The target was a PilZ domain-containing protein from Methylobacteriaceae.

Target sequence: MIERPASNLHTVFLPALCWSRRQPDFYAVTQDLSRTGITFRSASDPAVNEPLTCSIRYIGQVEARVVSSGDNQFVVRLMASRQRAAEVARTMLALAREQGRTFESARAHPRINPARKDVLVTLEDGRVLPGRLINVSSSGAALAIDHTLSRGASITIGDTAAKVVRVFRDGIGAAFAFPLDPGQVHAGIRL

Starting minibinder, 63 residues: MEELKKILERMRREGADPEDQMDVISRLVAESNSKKLMEIYGRWADSGNIREVLKEVFRVLFS

This is the structural model for those sequences.
């Protein structure tokens, strides 16, 4: 018996600029990703079957076709190669997970901009590399590092044990193994 | 909606990273029916000026 998941919708909110040959540019925001496609919220209601180009922040430009529209919401199916569609889905899913963590942590542990940004990062194999902090919260940090790291890698940022949870072109996001004390999280923080 | 606005106010007061604030705003925009807020927020899709978009969004939300 195949156990059905509770939901196959993945909520993710990303801004988008959309256009077609038939109407002027309009703004939208993604709401979720599913097997049906990408759901957007928008003040515009594009026509069903309308081809759209959507420029979605962090994703880039995608070609799509409207499959349903109405009530300030429309759903598109990507008109892309199977490889490109899979890449878009993987990226959107990673962003959805990060947004979920952001929402949870925002209630208790906002990220701060540290005054001292230079930090030493110790890799699992013992190598020590320079890094540059971007922001810090009680639960994690973002930093720039000129070394390729994989999601899931164990590292130590200064003296603080962490695991890579997000990799971007210009840096990583890491979750601390143990949350920092609230009193440590301020502009003068040293990891 | 009101929970998200409370969270956003706290994030702002505590100096939260602009990207984290924008994630909360993204959800708030998606849950609203405000054409004006969508237009201000949407400029972030093709703009690199996150601080200017934040300022305008806060002006609309908390005017």
């Amino acid at each position: 018996m195949i156990e059905r998941p509770a939901s196959n919708l993945h909520t993710v909110f990303l801004p988008a600029l959309c256009w077609s040959r038939r109407q002027p540019d309009f703004y939208a925001v993604t709401q979720d990703l599913s097997r049906t496609g990408i759901t957007f919220r928008s003040a515009s209601d594009p026509a069903v079957n309308e081809p759209l180009t959507c420029s979605i922040r962090y994703i880039g430009q995608v070609e799509a076709r409207v499959v349903s529209s109405g009530d300030n919401q429309f759903v598109v199916r990507l008109m892309a190669s199977r490889q490109r569609a899979a890449e878009v889905a993987r990226t959107m899913l990673a962003l959805a997970r990060e947004q979920g963590r952001t929402f949870e942590s925002a209630r208790a542990h906002p990220r701060i901009n540290p005054a001292r940004k230079d930090v030493l990062v110790t890799l699992e194999d013992g190598r020590v590399l320079p890094g540059r902090l971007i922001n810090v919260s009680s639960s994690g940090a973002a930093l720039a590092i000129d070394h390729t790291l994989s999601r899931g890698a164990s590292i130590t940022i200064g003296d603080t044990a962490a695991k890579v949870v997000r990799v971007f072109r210009d840096g990583i996001g890491a979750a601390f193994a143990f949350p920092l004390d609230p009193g440590q999280v301020h502009a003068g923080i040293r990891l | 909606m009101e929970e998200l606005k409370k969270i956003l106010e706290r994030m702002r007061r505590e100096g939260a990273d602009p990207e984290d604030q924008m994630d909360v705003i993204s959800r708030l925009v998606a849950e609203s029916n405000s054409k004006k807020l969508m237009e201000i927020y949407g400029r972030w899709a093709d703009s690199g000026n996150i601080r200017e978009v934040l300022k305008e969004v806060f002006r609309v939300l908390f005017s």

All structures and outcomes here were computed by a prediction model, and none was measured in an assay.

## Trial 1: p.Met38Phe

With p.Met38Phe, the binder ended up with weaker predicted binding than its parent, the starting design. Met38, in helix 3, had rested against the target's Tyr27, Ala28 and Val29. Phenylalanine kept Val29 but traded the other two for target Arg41, Ser42 and Ala43, while binder Asp23 lost its hydrogen bond to target Gln99. The rigid ring probably fitted this strand less well than a flexible chain.

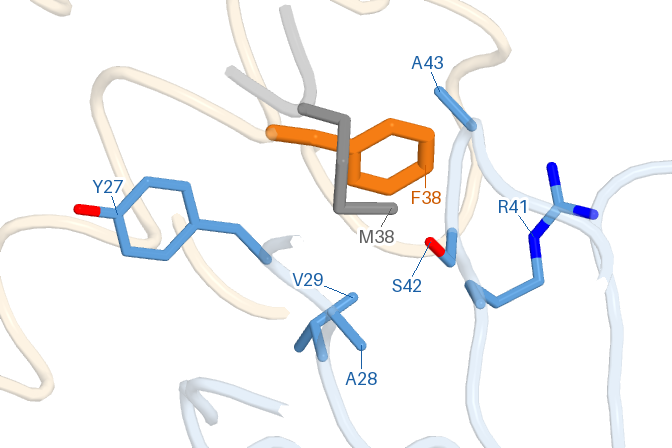
The p.Met38Phe site, with the old side chain gray, the new one orange, and target residues including Tyr27, Val29 and Arg41 blue. Each close-up shows one of several predicted models, with close polar atoms joined by dashes; the text counts only contacts that most of the models share.

## Trial 2: p.Gly42Phe

Taken alone, p.Gly42Phe was predicted to make binding less tight than the parent's. Gly42 in helix 3 had only grazed target Tyr27, whereas phenylalanine reached Pro15, Tyr27, Ala28 and Val29. However, binder Met38 lost its hold on Tyr27 and Ala28, suggesting that the ring competed for surface its neighbor already covered.

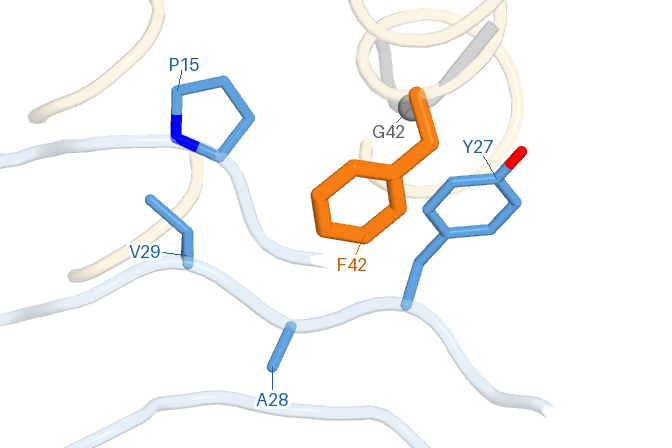
The p.Gly42Phe site near target Pro15, Tyr27, Ala28 and Val29, with the parent overlaid on the new pose.

## Trial 3: p.Asp23Leu and p.Ala45Leu

Given p.Asp23Leu and p.Ala45Leu, the variant was expected to fall short of the parent in binding. In helix 2, Leu23 touched target Gln99, Thr102 and Phe103 but gave up aspartate's hydrogen bond to Gln99. In helix 3, Leu45 added target Leu17 and Arg57 to alanine's contacts, while binder Ser47 lost its backbone hydrogen bond to Arg57. The extra packing may not have repaid the polar losses, though neither change was tested separately.

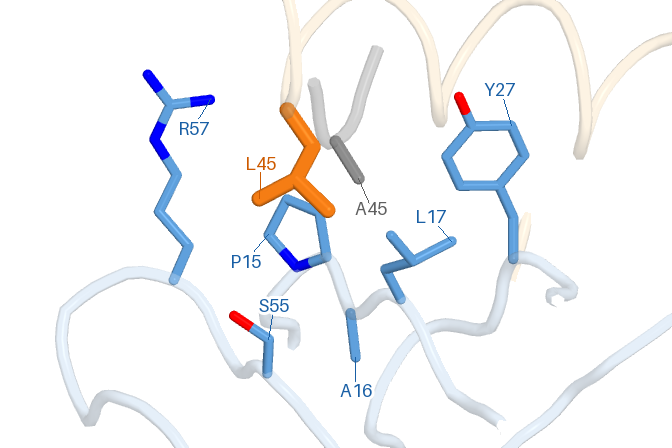
The p.Ala45Leu site beside target Pro15, Ala16, Leu17 and Arg57.

## Trial 4: p.Arg27Leu and p.Gly48Asn

Against the target, the variant with p.Arg27Leu and p.Gly48Asn performed worse than the parent in the prediction. Leu27 in helix 2 lay against target Phe13 and Phe103, as arginine had. Loop residue Gly48 had brushed target Arg57, but asparagine found no lasting partner. Binder Ala30 and Met38 also lost target Val29 and Tyr27, respectively. Either the branched leucine or a less flexible loop could have been responsible.

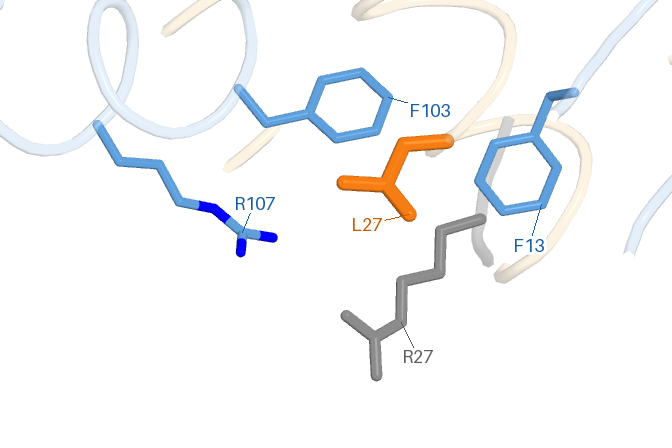
The p.Arg27Leu site with target Phe13, Phe103 and Arg107.

## Trial 5: p.Arg10Leu

As for p.Arg10Leu, modelled binding ended up about the same, and the parent was retained. Arg10 in helix 1 had hydrogen-bonded to the backbone of target Ala106, while leucine leaned on Pro110 instead. That bond was apparently dispensable, or the nonpolar contact made up for it.

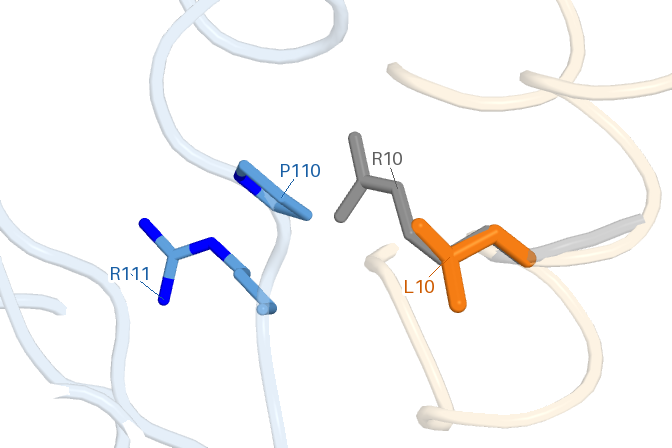
The p.Arg10Leu site near target Pro110 and Arg111, with the parent overlaid on the new pose.

## Trial 6: p.Gly15Tyr

On its own, p.Gly15Tyr gave a variant predicted to bind less tightly than the parent. The loop glycine had only skimmed target Ile112, and tyrosine made no consistent contact. Binder Ser47 also lost its backbone hydrogen bond to target Arg57. The local contacts explained little, but the loop may have needed glycine's backbone freedom.

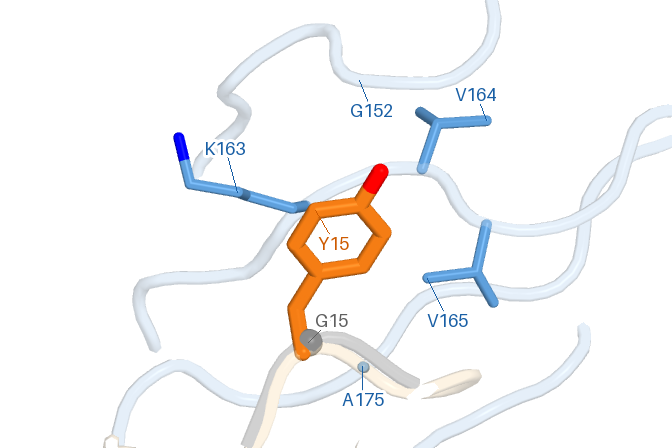
The p.Gly15Tyr site with target Lys163, Val164 and Val165, with the parent overlaid on the new pose.

## Trial 7: p.Tyr41Asn

Given p.Tyr41Asn, the variant was expected to surpass the parent in binding, and it became the new parent. Tyr41 in helix 3 had covered target Pro15 and Val29, while asparagine touched only Pro15. Binder Met38 gained target Arg41, although Ala30 lost target Val29 and Ser47 lost its bond to target Arg57. A smaller polar residue may have let the helix settle more comfortably, but the contacts alone did not explain the gain.

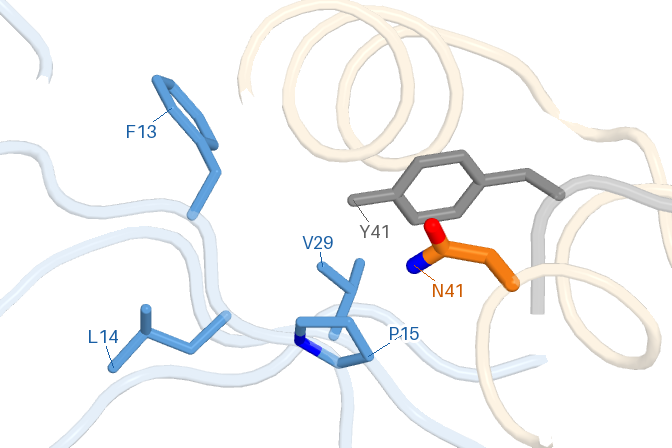
The p.Tyr41Asn site beside target Phe13, Leu14, Pro15 and Val29.

## Trial 8: p.Arg27Met and p.Glu39Lys

The variant carrying p.Arg27Met and p.Glu39Lys performed worse than the new parent in predicted binding. Met27 preserved the contacts with target Phe13 and Phe103, and Lys39 in helix 3 met target Tyr27 just as glutamate had. Elsewhere, binder Glu3 lost its salt bridge to target Arg107. Both changes altered charge, so electrostatics may have mattered, but their effects could not be separated.

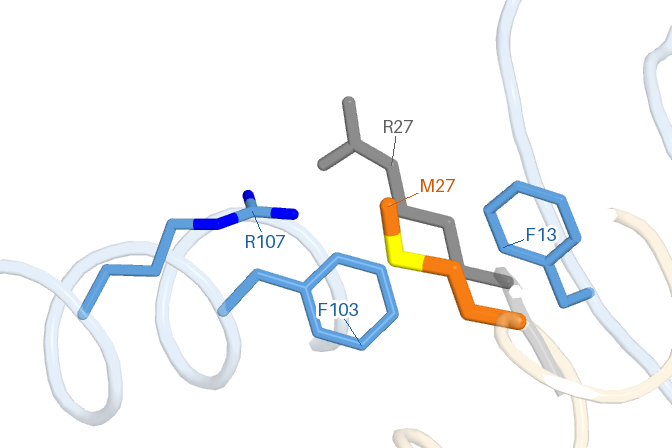
The p.Arg27Met site with target Phe13, Phe103 and Arg107.

## Trial 9: p.Arg10Glu

With p.Arg10Glu, predicted binding ended up much as before, so the parent stayed. Arginine's contacts with target Ala106 and Pro110 gave way to a glancing touch on Arg111. Binder Ile7 and Met11 lost target Arg107 and Ala106, while binder Glu14 gained target Asn135. Helix 1 seemed able to exchange contacts at little cost.

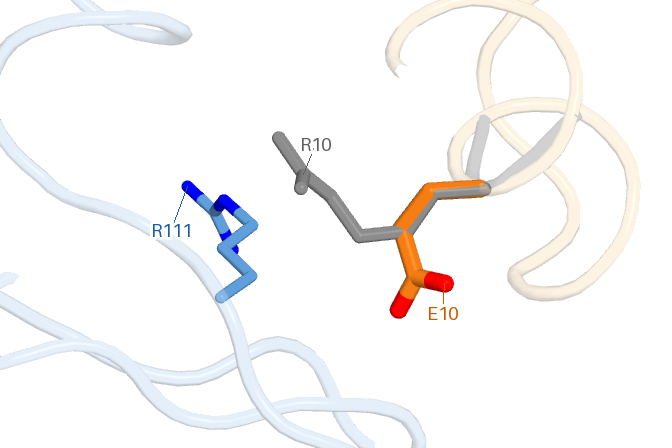
The p.Arg10Glu site near target Arg111, with the parent overlaid on the new pose.

## Trial 10: p.Glu3Phe and p.Glu19Arg

Taken together, p.Glu3Phe and p.Glu19Arg were predicted to leave binding about as tight as the parent's, and neither was kept. Phe3 in helix 1 replaced the salt bridge to target Arg107 with packing, a plausible pairing for a ring and an arginine. Arg19 in helix 2 scarcely reached target Tyr58, to which glutamate had hydrogen-bonded. Binder Asp20 exchanged a salt bridge with target Arg166 for a hydrogen bond to Thr102. Gains and losses may have cancelled.

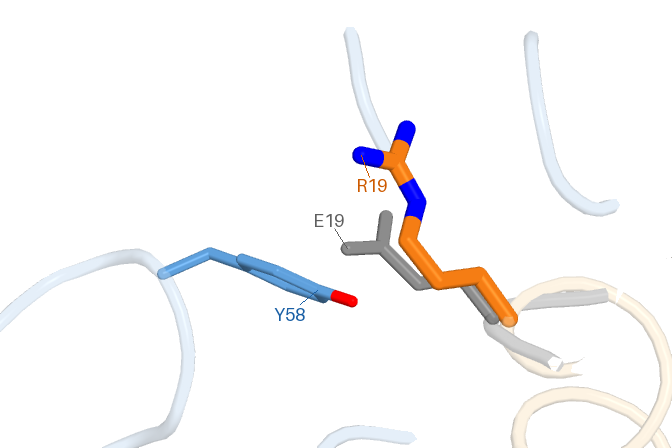
The p.Glu19Arg site beside target Tyr58.

## Trial 11: p.Asn33Ser

Given p.Asn33Ser, the variant was expected to roughly equal the parent in binding, and it was not adopted. Asn33, in the loop between helices 2 and 3, had hydrogen-bonded to target Arg41. Serine had no stable target partner, which suggested that this bond contributed little.

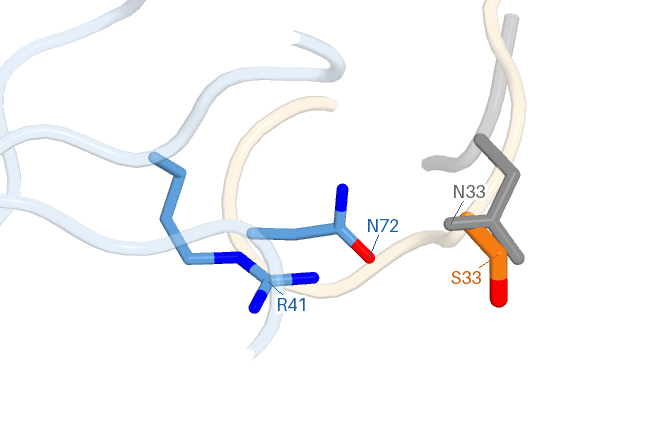
The p.Asn33Ser site with target Arg41 and Asn72.

## Trial 12: p.Ala30Ile and p.Gly42Ala

Against the target, the variant with p.Ala30Ile and p.Gly42Ala was computed to perform worse than the parent. Ile30 in helix 2 kept alanine's contact with target Phe13 and its backbone bond to Arg41, adding packing against Val29 and Arg41. Ala42 settled on target Tyr27, but binder Met38 lost target Val29 and Met11 lost target Ala106. Crowding around Met38 was again plausible, though either change could have caused it.

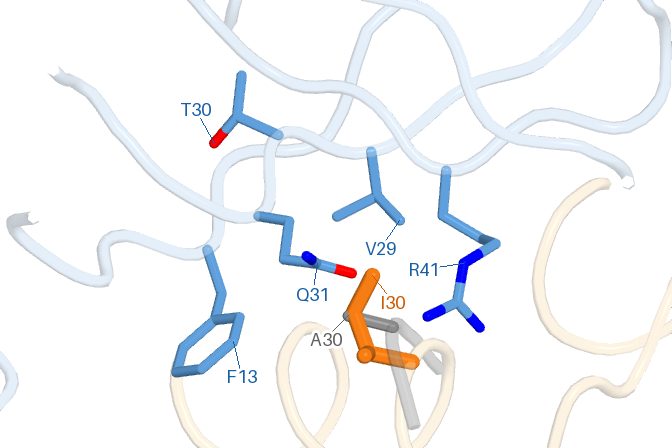
The p.Ala30Ile site near target Phe13, Val29 and Arg41.

## Trial 13: p.Met38Leu

As for p.Met38Leu, the binder ended up with about the same predicted affinity, and methionine stayed. Leucine held on to target Ala28, Val29 and Ser42, dropped Tyr27 and Arg41, and picked up Ala43. Set beside the earlier phenylalanine result, this suggested that the site accepted a medium aliphatic chain more readily than a ring.

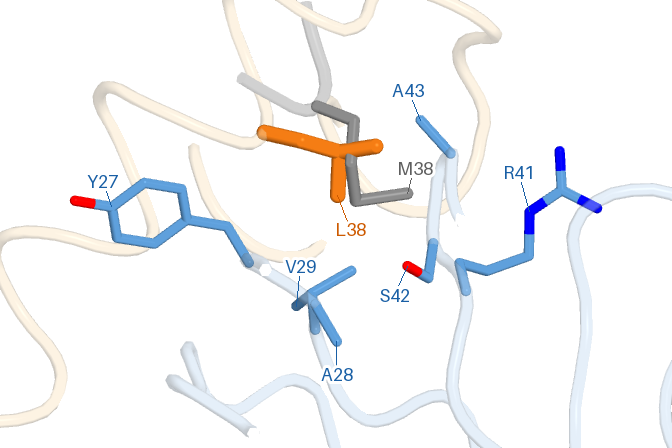
The p.Met38Leu site with target Tyr27 to Val29 and Arg41 to Ala43.

## Trial 14: p.Arg27Lys and p.Val53Ile

Taken as a pair, p.Arg27Lys and p.Val53Ile were predicted to make binding tighter than the parent's, and both were carried forward. Lys27 lay against target Phe13 and Phe103 as arginine had, keeping a positive charge near the rings. Position 53 in helix 4 had no regular target contact before or after, and binder Asp20 lost its salt bridge to target Arg166. The contacts left the gain unexplained; a better lysine fit or better packing within the binder were both possible.

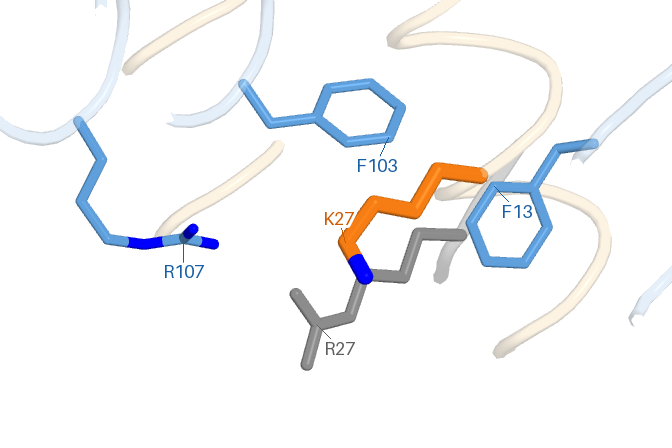
The p.Arg27Lys site with target Phe13, Phe103 and Arg107.

## Trial 15: p.Asn33Phe

Given p.Asn33Phe, the variant was expected to fall far short of the parent in binding. It could not be placed reliably on the target, so its contacts were unknown. Since serine had been tolerated, losing asparagine's bond to target Arg41 was an unlikely cause. More probably, this loop position could not accommodate a bulky hydrophobic ring.

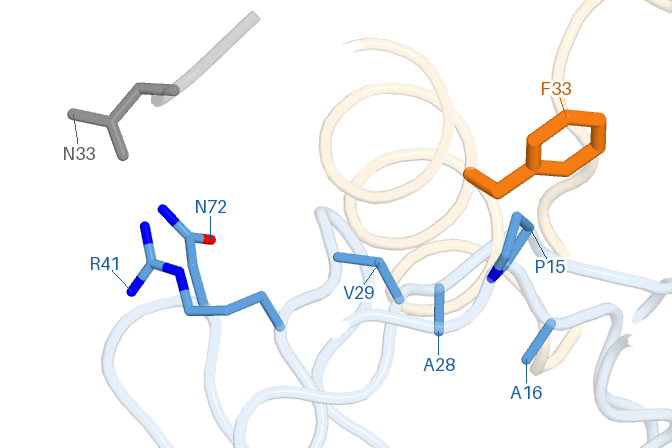
The p.Asn33Phe variant overlaid on the parent's pose, with target residues including Val29, Arg41 and Asn72.

## Trial 16: p.Asn41Leu

Against the target, the p.Asn41Leu variant performed far worse than the parent in the prediction. Leucine still touched target Pro15, but the binder shifted. Its Ser32 lost a backbone hydrogen bond to target Arg41, and its Met38 left target Tyr27 and Ala28. New contacts, including binder Trp44 with target Tyr58, did not compensate. Because leucine and asparagine are similar in size, polarity or shape probably mattered here.

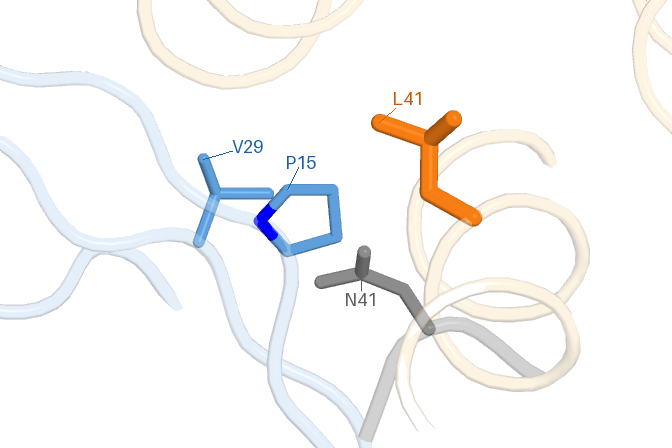
The p.Asn41Leu site beside target Pro15 and Val29.

## What the predictions favored

The best design came from trial 14 and carried p.Arg27Lys, p.Tyr41Asn and p.Val53Ile. It had a confidently modelled interface and was predicted to bind far better than the start.

Final sequence: MEELKKILERMRREGADPEDQMDVISKLVAESNSKKLMEINGRWADSGNIREILKEVFRVLFS

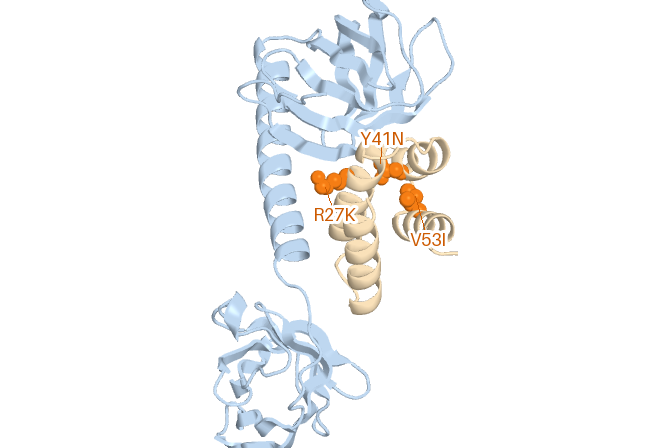
The final complex, with the target pale blue, the binder pale orange, and the side chains from p.Arg27Lys, p.Tyr41Asn and p.Val53Ile as orange spheres.

Helices 2 and 3 carried most of the modelled interface. Binder Val24, Ser26, Lys27 and Ala30 covered target Phe13 and Phe103, and binder Asp23 hydrogen-bonded to target Gln99. Binder Met38 lay across target Tyr27 to Val29, while binder Asn41, Trp44 and Ala45 gathered around target Pro15. Backbone hydrogen bonds tied the binder to target Arg41 and Arg57.

On the binder, the predictions favored a small polar asparagine at 41, methionine or leucine at 38, and lysine at 27 together with isoleucine at 53. A positive charge at 27 looked useful, though that position was never changed alone. Positions 3, 10 and 19 tolerated the changes tried, and 33 accepted either asparagine or serine.

The predictions most strongly disfavored phenylalanine at 33 and leucine at 41, followed by aromatic rings at 15, 38 and 42. Paired changes that added hydrophobic bulk at 23 and 45, or at 30 and 42, also fared worse. Overall, they favored leaving Met38 room against the target's strands over adding contacts with larger side chains.